# Shaping a nanobody against a plant leucine-rich repeat protein

The starting design is a 114-residue nanobody set against a disease resistance R13L4/SHOC-2-like LRR domain-containing protein from flowering plants.

Target sequence: MGCCTSRSSDSPASRVTRWRSTGIVALRDARLKVVPNEVLQVGNSLRTLDLTNNKIVEIPQEIGKIVNMQRLVLAGNLIEIIPADIGYLRNLKILTLDRNRITILPEELGSLSNLQQLTISQNSLLCLPKSVGDLRNMLLLNVSDNKLNAFPESIGGCNSLEELQANASPRPTERLQGSSEHITARQSNLNGPVPANGWIRGI

Starting nanobody: QVQLQESGGGLVQAGGSLRLSCAASGSLILFWGWGWYRQAPGKQREFVAISYDDPPLNAGSVKGRFTISRDNAKNTVYLQMNSLEPEDTAVYYCNVELGFRSYWGQGTQVTVSA

Modelled complex:
């Protein structure tokens, strides 16, 4: 009984060729534990990489060789460490790291001079790197639901920032209140028990 | 299993317009990439356009002449082709990607006469 008559997926080589043509790799909800080698083989034609909702623990250093990447979405994984090589992604505009296990970010993050949106909500961040202030084109920063006690003084260098979310996780009784966590930089709003009631200069 | 049905191809004079449609049927699941490819006689299949998440990402291969759009309620993707040239003559294929799986339609012929 032959099961090979189905219209199954392409060979790996055909997939890489197609991805090079589109510049897009989206492998959401694929139970991935590592970044597949096929993704790295796309090379410098890759502009968007979306690995949302997998089980990835480690981002390979080779990610920094994909220098034309503009959008990197790694939300909903098991990532603990962001390699310093992230700093080579000078064309990156969107970095999405929500719902991971990150505790610190490398200082090389500040080399992402074109970065416009950085979201790292629902992680275990203890601090932001001093280099965060070098992100002069960043419009949106979301670090809500982390373990931050303070922002570095350098945060004032984020001269383009329009929206900052740094809310702590709500306590059970606070979950009964309506939530409007989307704020412009001119209307910063912090919810929860964190006493970080500071406005960010650079609005 | 996902099945794709293209429609809207045909013969058109240079400078004309066509709108291709691709309807998906079968077990419906989230599609991450939904797009169009084409293959002219004697040539390799080439990418035309892709609809991916919001904001959409358009390939530049047919800038200004072709527009992809998506109607999730009808489970359909469209390719609006304007200012057609004889070089656009090809079989146009609808494609969806779900993880590592790739699904293709049977194709619809577009012929652009001078």
């Amino acid at each position: 009984m032959g099961c090979c008559t189905s219209r199954s997926s392409d060979s790996p080589a055909s997939r890489v060729t197609r991805w090079r043509s589109t510049g897009i790799v989206a492998l959401r909800d694929a139970r991935l534990k590592v970044v597949p080698n096929e993704v790295l083989q796309v090379g410098n034609s890759l502009r968007t990489l979306d690995l949302t909702n997998n089980k990835i623990v480690e981002i390979p250093q080779e990610i920094g060789k994909i220098v034309n990447m503009q959008r990197l979405v790694l939300a909903g994984n098991l990532i603990e460490i962001i390699p310093a090589d992230i700093g080579y992604l000078r064309n990156l505009k969107i970095l999405t790291l929500d719902r991971n296990r990150i505790t610190i970010l490398p200082e090389e993050l500040g080399s992402l001079s074109n970065l416009q949106q950085l979201t790292i909500s629902q992680n275990s961040l203890l601090c932001l790197p001093k280099s965060v202030g070098d992100l002069r084109n960043m419009l949106l920063l979301n670090v809500s639901d982390n373990k931050l006690n303070a922002f570095p003084e350098s945060i004032g260098g984020c001269n383009s920032l329009e929206e900052l979310q740094a809310n702590a996780s709500p306590r059970p009784t606070e979950r009964l209140q309506g939530s409007s966590e989307h704020i412009t930089a001119r209307q910063s709003n912090l919810n929860g028990p964190v006493p970080a009631n500071g406005w960010i200069r650079g609005i | 299993q996902v099945q794709l049905q293209e429609s809207g191809g045909g013969l058109v004079q240079a400078g004309g317009s066509l709108r291709l449609s691709c309807a998906a049927s079968g077990s419906l699941i989230l599609f991450w990439g939904w797009g169009w490819y084409r293959q002219a006689p004697g040539k390799q299949r080439e990418f035309v356009a892709i609809s991916y998440d919001d904001p959409p990402l358009n390939a530049g291969s047919v800038k200004g002449r072709f527009t992809i759009s998506r109607d999730n309620a009808k489970n359909t993707v469209y390719l609006q082709m304007n200012s057609l040239e004889p070089e656009d003559t090809a079989v146009y294929y609808c494609n969806v990607e779900l993880g590592f799986r790739s699904y293709w339609g049977q194709g619809t012929q577009v012929t652009v006469s001078a």

Every structure and binding verdict here comes from computation, not experiment. Residues are numbered sequentially along each chain, without an antibody numbering scheme.

In the nanobody's CDR3 loop, Phe100 nestles among target Arg15, Leu27, Leu32 and Pro36, while Glu97 forms a salt bridge with target Arg18. In CDR2, Tyr52 lies across target Ile24, Ala26, Thr48 and Asp50, and Asp53 pairs with target Arg28, which also meets CDR1's Trp32. Framework residues rest against a target helix. This design is our first reference, the one each variant must beat.

## Round 1: Position 100

Leucine in place of Phe100 makes the nanobody a worse predicted binder. No reliable pose emerges, so the new contacts are unknown. The smaller, branched side chain may cover the greasy patch around target Leu27 and Leu32 less well than a ring. Phe100 stays.

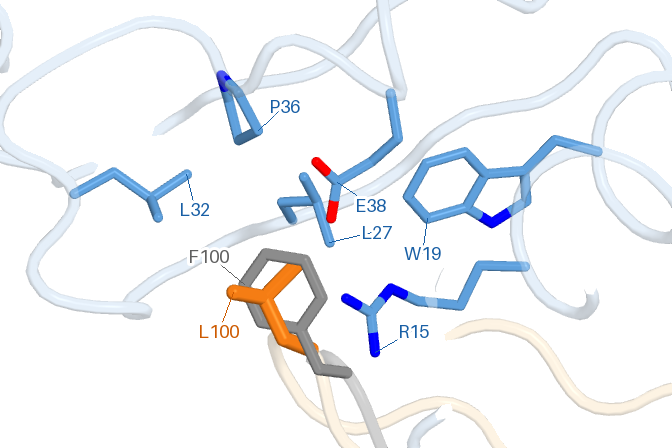
Leucine (orange) in place of Phe100 (gray), with target residues including Arg15, Leu27 and Leu32 in blue. Only one of the repeated predictions is pictured each time, with dashes for its possible hydrogen bonds; the description keeps to bonds found in a majority of the models.

## Round 2: Positions 50, 54, 55 and 102

With threonine in place of Ile50, glutamate in place of Asp54, leucine in place of Pro55 and glutamate in place of Ser102, the predicted interaction is undermined. The original residues touch the target lightly at most, and the variant cannot be placed with confidence, so contacts offer no explanation. None is kept.

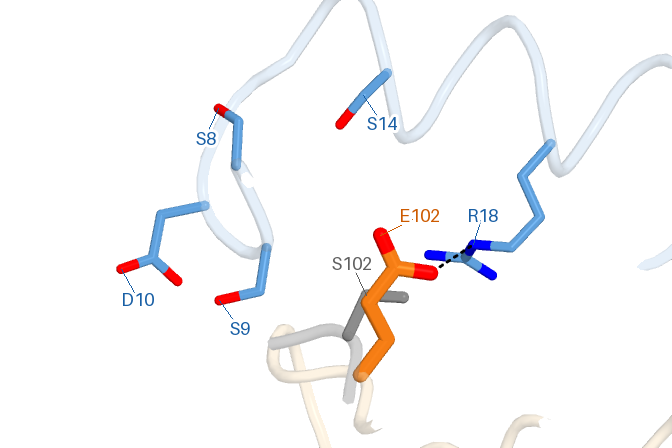
Glutamate in place of Ser102, near target Ser8, Asp10 and Arg18.

## Round 3: Positions 50, 52, 53 and 99

Combining leucine in place of Ile50, phenylalanine in place of Tyr52, leucine in place of Asp53 and tyrosine in place of Gly99 is predicted to strongly disfavor complex formation. The reference stands.

Tyr52 hydrogen-bonds to target Arg28 and Asp50, and Asp53 forms a salt bridge with that arginine. Removing both hydroxyl and charge could be costly, but four mutations and no dependable pose leave the cause open.

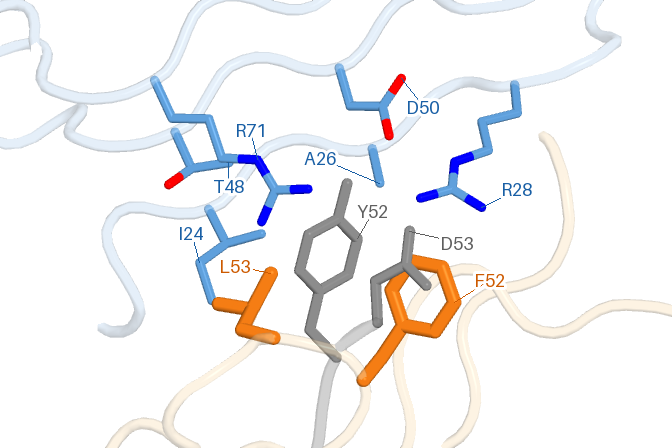
Phenylalanine in place of Tyr52 and leucine in place of Asp53, overlaid on the earlier pose near target Arg28 and Asp50.

## Round 4: Position 33

The computed verdict on proline in place of Gly33 is a large gain. Glycine makes no lasting contact from this CDR1 position, whereas proline sits against target strand residues Ile24 and Ala26. Its ring supplies nonpolar surface and may also stiffen the loop.

The whole nanobody shifts. Phe31 takes over from Trp32 against target Arg28, Ile50 meets target Ile24, and Ser102 gains a backbone hydrogen bond with target Ser8. This becomes the reference.

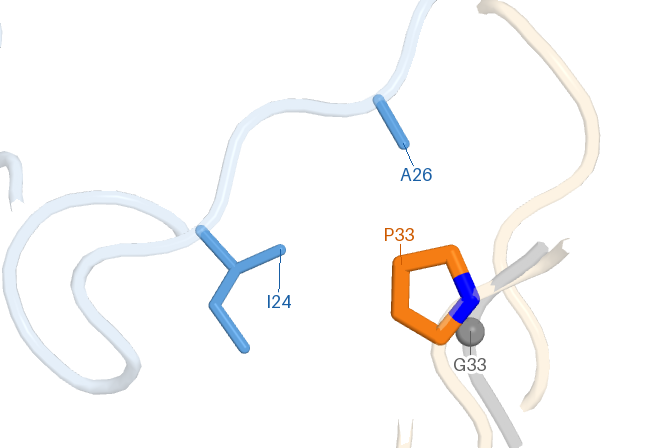
Proline in place of Gly33, beside target Ile24 and Ala26.

## Round 5: Positions 53, 57, 101 and 102

With leucine in place of Asp53, valine in place of Leu57, threonine in place of Arg101 and alanine in place of Ser102, the target is expected to be bound better than by the reference.

In the shifted pose, Asp53 only grazes target Arg71, while leucine rests against it. Val57 preserves contact with target Arg47, and Thr101 remains peripheral. Position 102 loses its hydrogen bonding to target Ser8, but binder Gln106 picks up target Cys3 and Cys4. The credit cannot be divided, and all four mutations carry forward.

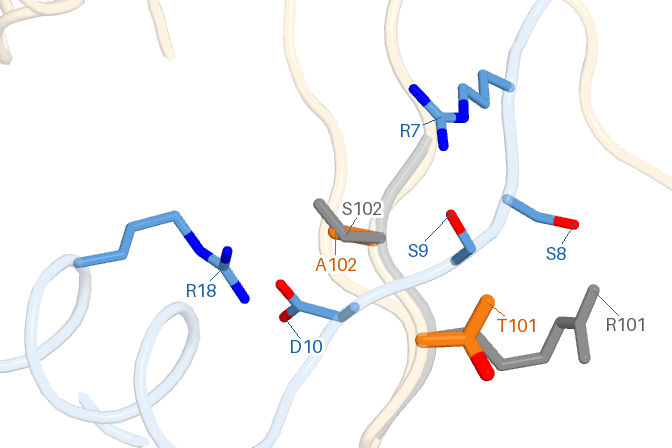
Alanine in place of Ser102 and threonine in place of Arg101, near target Arg7 and Ser8.

## Round 6: Position 55

Isoleucine in place of Pro55 leaves predicted binding about the same. Unlike proline, it reaches target Arg71, but binder Leu53 loses its contact there, Asp54 loses its salt bridge, and Ile50 leaves target Ile24. The exchanges may cancel out. Pro55 stays.

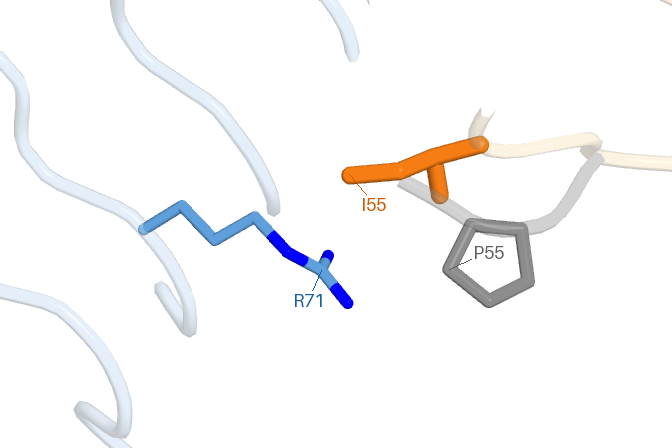
Isoleucine in place of Pro55, beside target Arg71.

## Round 7: Positions 31, 99, 100 and 101

Leucine in place of both Phe31 and Gly99, histidine in place of Phe100 and alanine in place of Thr101 make a far worse predicted binder.

Leu99 and Ala101 find target Asp29 and Arg7, respectively, but Leu31 only brushes target Arg28. His100 loses phenylalanine's close packing and the backbone hydrogen bond to target Arg15. A smaller, polar ring plausibly suits that patch poorly, though its effect is not isolated. The set is dropped.

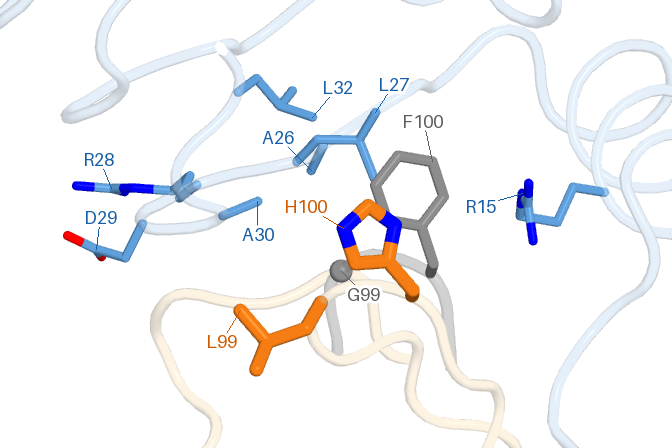
Histidine in place of Phe100 and leucine in place of Gly99, near target Arg15, Leu27, Asp29 and Leu32.

## Round 8: Position 103

With phenylalanine in place of Tyr103, the modelled interaction is roughly preserved. This CDR3 ring loosens from target Arg7, and binder Gln106 loses target Cys3, suggesting that neither those contacts nor the hydroxyl contributes much. The reference is unchanged.

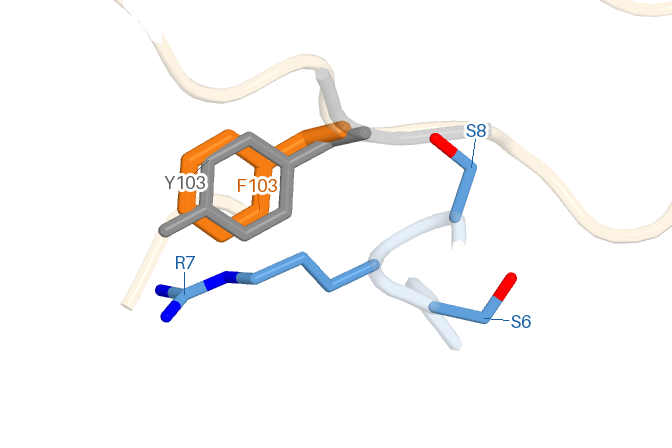
Phenylalanine in place of Tyr103, near target Ser6, Arg7 and Ser8.

## Round 9: Positions 53, 100 and 102

Aspartate in place of Leu53, leucine in place of Phe100 and glycine in place of Ala102 are predicted to heavily disfavor the complex.

Asp53 forms salt bridges with target Arg47 and Arg71, but the pose moves, and residue 100 leaves its nonpolar patch for target Asp98, Ser121 and Gln122. Round 1 makes Leu100 a reasonable suspect, although glycine could also loosen CDR3. All three are discarded.

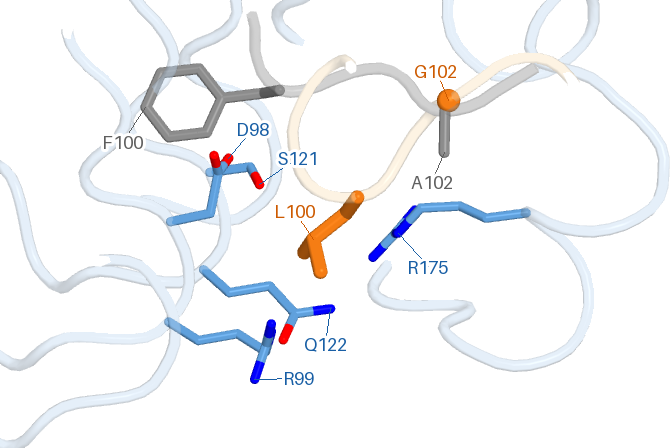
Leucine in place of Phe100 and glycine in place of Ala102, with the old binder overlaid on the new pose near target Asp98, Ser121 and Gln122.

## Round 10: Positions 33, 53, 95 and 103

For leucine in place of Pro33, isoleucine in place of Leu53, glutamine in place of Asn95 and valine in place of Tyr103, the computed call is a loss.

Packing fades between position 33 and target Ala26, position 53 and target Arg71, and position 103 and target Arg7. Gln95, like asparagine, only skims target Arg18. Binder Phe31, Ile50 and Glu97 lose packing too, suggesting that shape matters as well as greasiness. The reference holds.

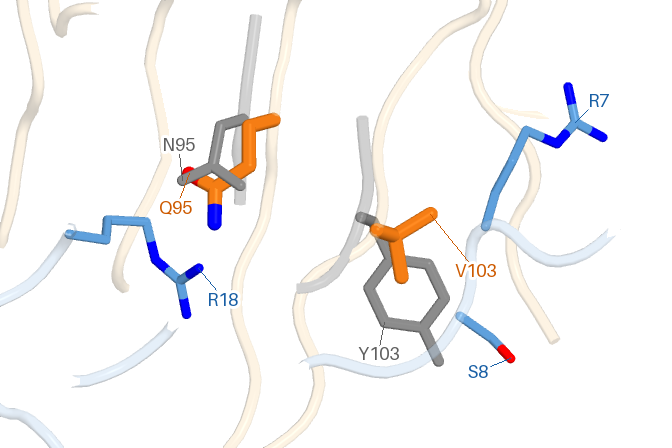
Valine in place of Tyr103 and glutamine in place of Asn95, near target Arg7 and Arg18.

## Round 11: Position 32

With leucine in place of Trp32, the target is expected to be bound about as well as before. Neither side chain makes a lasting contact in this pose, which probably explains the tolerance. Trp32 stays.

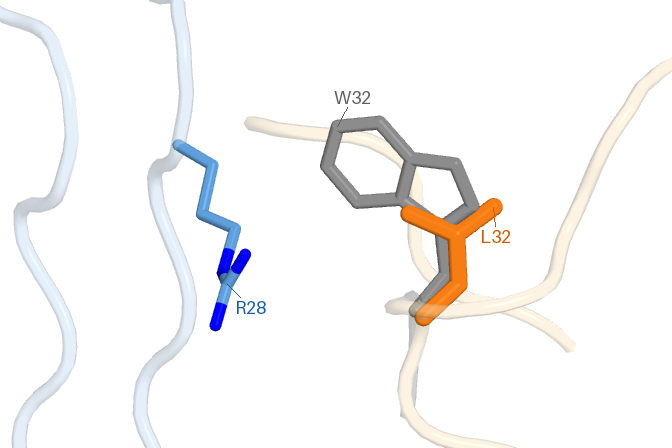
Leucine in place of Trp32, shown with target Arg28.

## Round 12: Positions 31, 52 and 95

The predicted effect of tyrosine in place of Phe31, histidine in place of Tyr52 and aspartate in place of Asn95 is weaker binding.

The contacts do not clearly explain why. Tyr31 adds hydrogen bonds to target Asp29 and Asn53, and His52 keeps tyrosine's partners. Asp95 makes no stable contact, while binder Asp54 trades its salt bridge with target Arg71 for a backbone hydrogen bond. Despite the extra hydrogen bonds, the set is dropped.

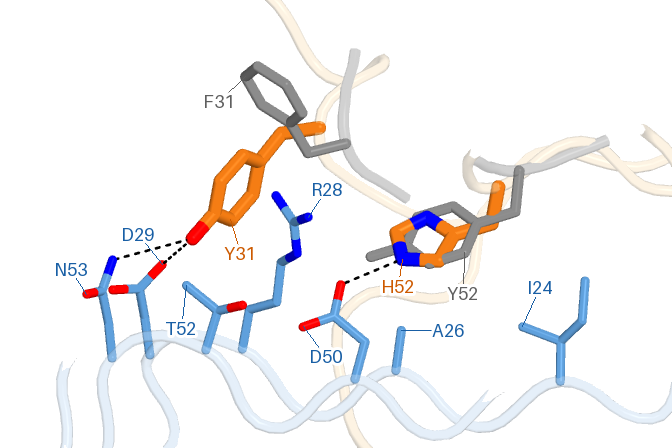
Histidine in place of Tyr52 and tyrosine in place of Phe31, near target Ile24, Arg28, Asp29 and Asp50.

## Round 13: Positions 32, 54 and 97

Aspartate in place of Trp32, tyrosine in place of Asp54 and phenylalanine in place of Glu97 make predicted binding far worse.

Position 32 remains out of contact, but the rings erase two salt bridges, from Asp54 to target Arg71 and from Glu97 to target Arg18. Phe97 still leans on Arg18 yet loses the hydrogen bond to target Trp19, and binder Tyr37 and Phe100 also lose contacts. Lost charge pairing is a plausible cause. Nothing carries forward.

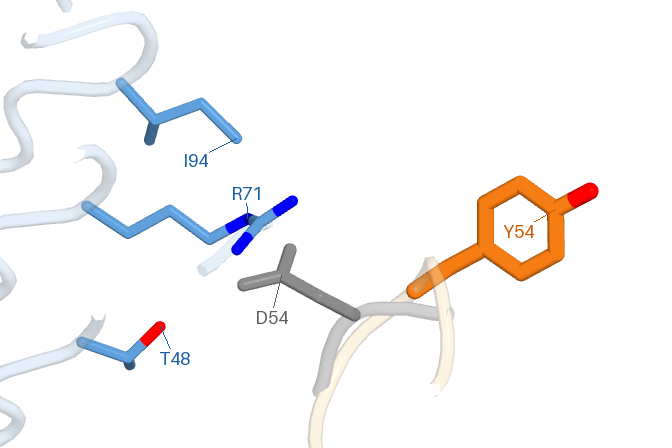
Tyrosine in place of Asp54, near target Thr48, Arg71 and Ile94.

## Round 14: Position 31

With isoleucine in place of Phe31, the computed interaction is essentially preserved. Contact with target Arg28 thins and binder Gln106 lets go of target Cys3, so the ring seems dispensable. The reference keeps Phe31.

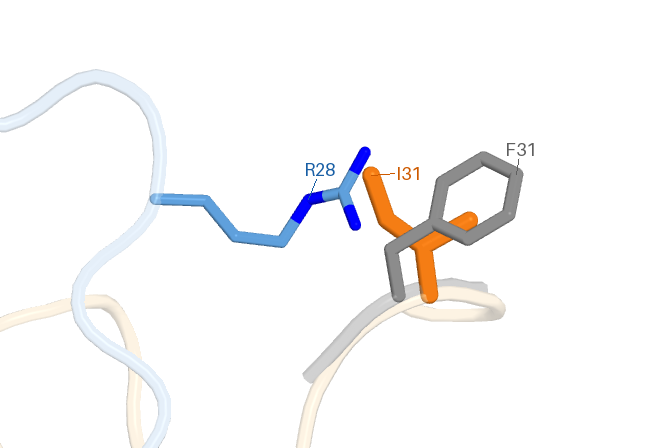
Isoleucine in place of Phe31, beside target Arg28.

## Round 15: Positions 32, 55 and 58

Lysine in place of Trp32, isoleucine in place of Pro55 and tyrosine in place of Asn58 are predicted to favor complex formation.

Ile55 meets target Arg71, with the same losses as in round 6, and binder Pro33 regains target Ile24. Since Ile55 alone makes little difference, Lys32, Tyr58 or the combination presumably matters. Neither Lys32 nor Tyr58 steadily touches the target, so the mechanism is unclear. All three are kept.

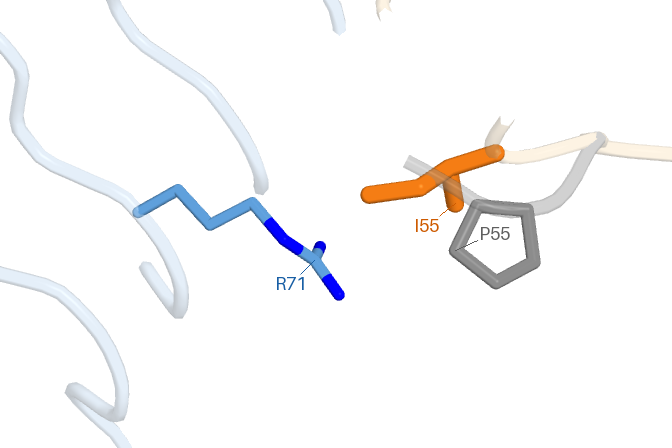
Isoleucine in place of Pro55, shown with target Arg71.

## What this target wants from a binder

The round 15 design is the best overall, with a confidently modelled interface and far better predicted binding than the start. It carries Lys32, Pro33, Leu53, Ile55, Val57, Tyr58, Thr101 and Ala102.

Final sequence: QVQLQESGGGLVQAGGSLRLSCAASGSLILFKPWGWYRQAPGKQREFVAISYLDIPVYAGSVKGRFTISRDNAKNTVYLQMNSLEPEDTAVYYCNVELGFTAYWGQGTQVTVSA

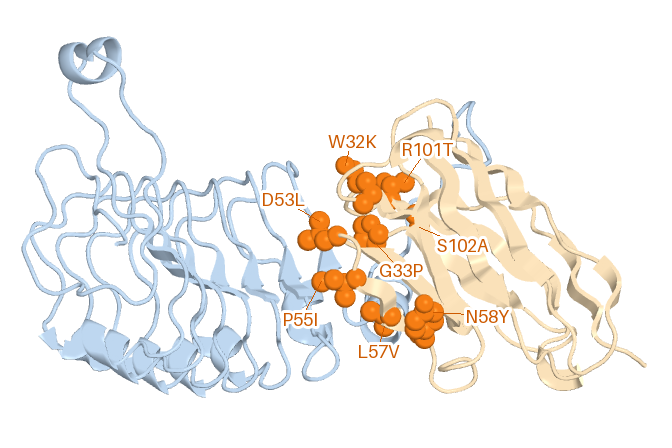
The final complex, with the target pale blue, the binder pale orange and side chains that differ from the start as orange spheres.

The predictions favor proline at binder position 33, against target Ile24 and Ala26, and phenylalanine at 100, among target Arg15, Trp19, Leu27 and Leu32. Single mutations support both choices.

On evidence from combined mutations, they also favor tyrosine at 52, which packs on the target's strands and hydrogen-bonds to its Arg28 and Asp50, and glutamate at 97, paired with target Arg18. Framework Tyr37 and Phe47 cover the target helix, though neither is varied. Nonpolar contact with target Arg71, from position 53 or 55, accompanies two predicted gains but is not shown to cause them.

Binder positions 31, 32 and 103 each tolerate a nonpolar substitute. The predictions argue against a smaller or more polar residue at 100, and against combinations that remove Pro33, Tyr52 or Glu97, even when new hydrogen bonds or salt bridges appear elsewhere.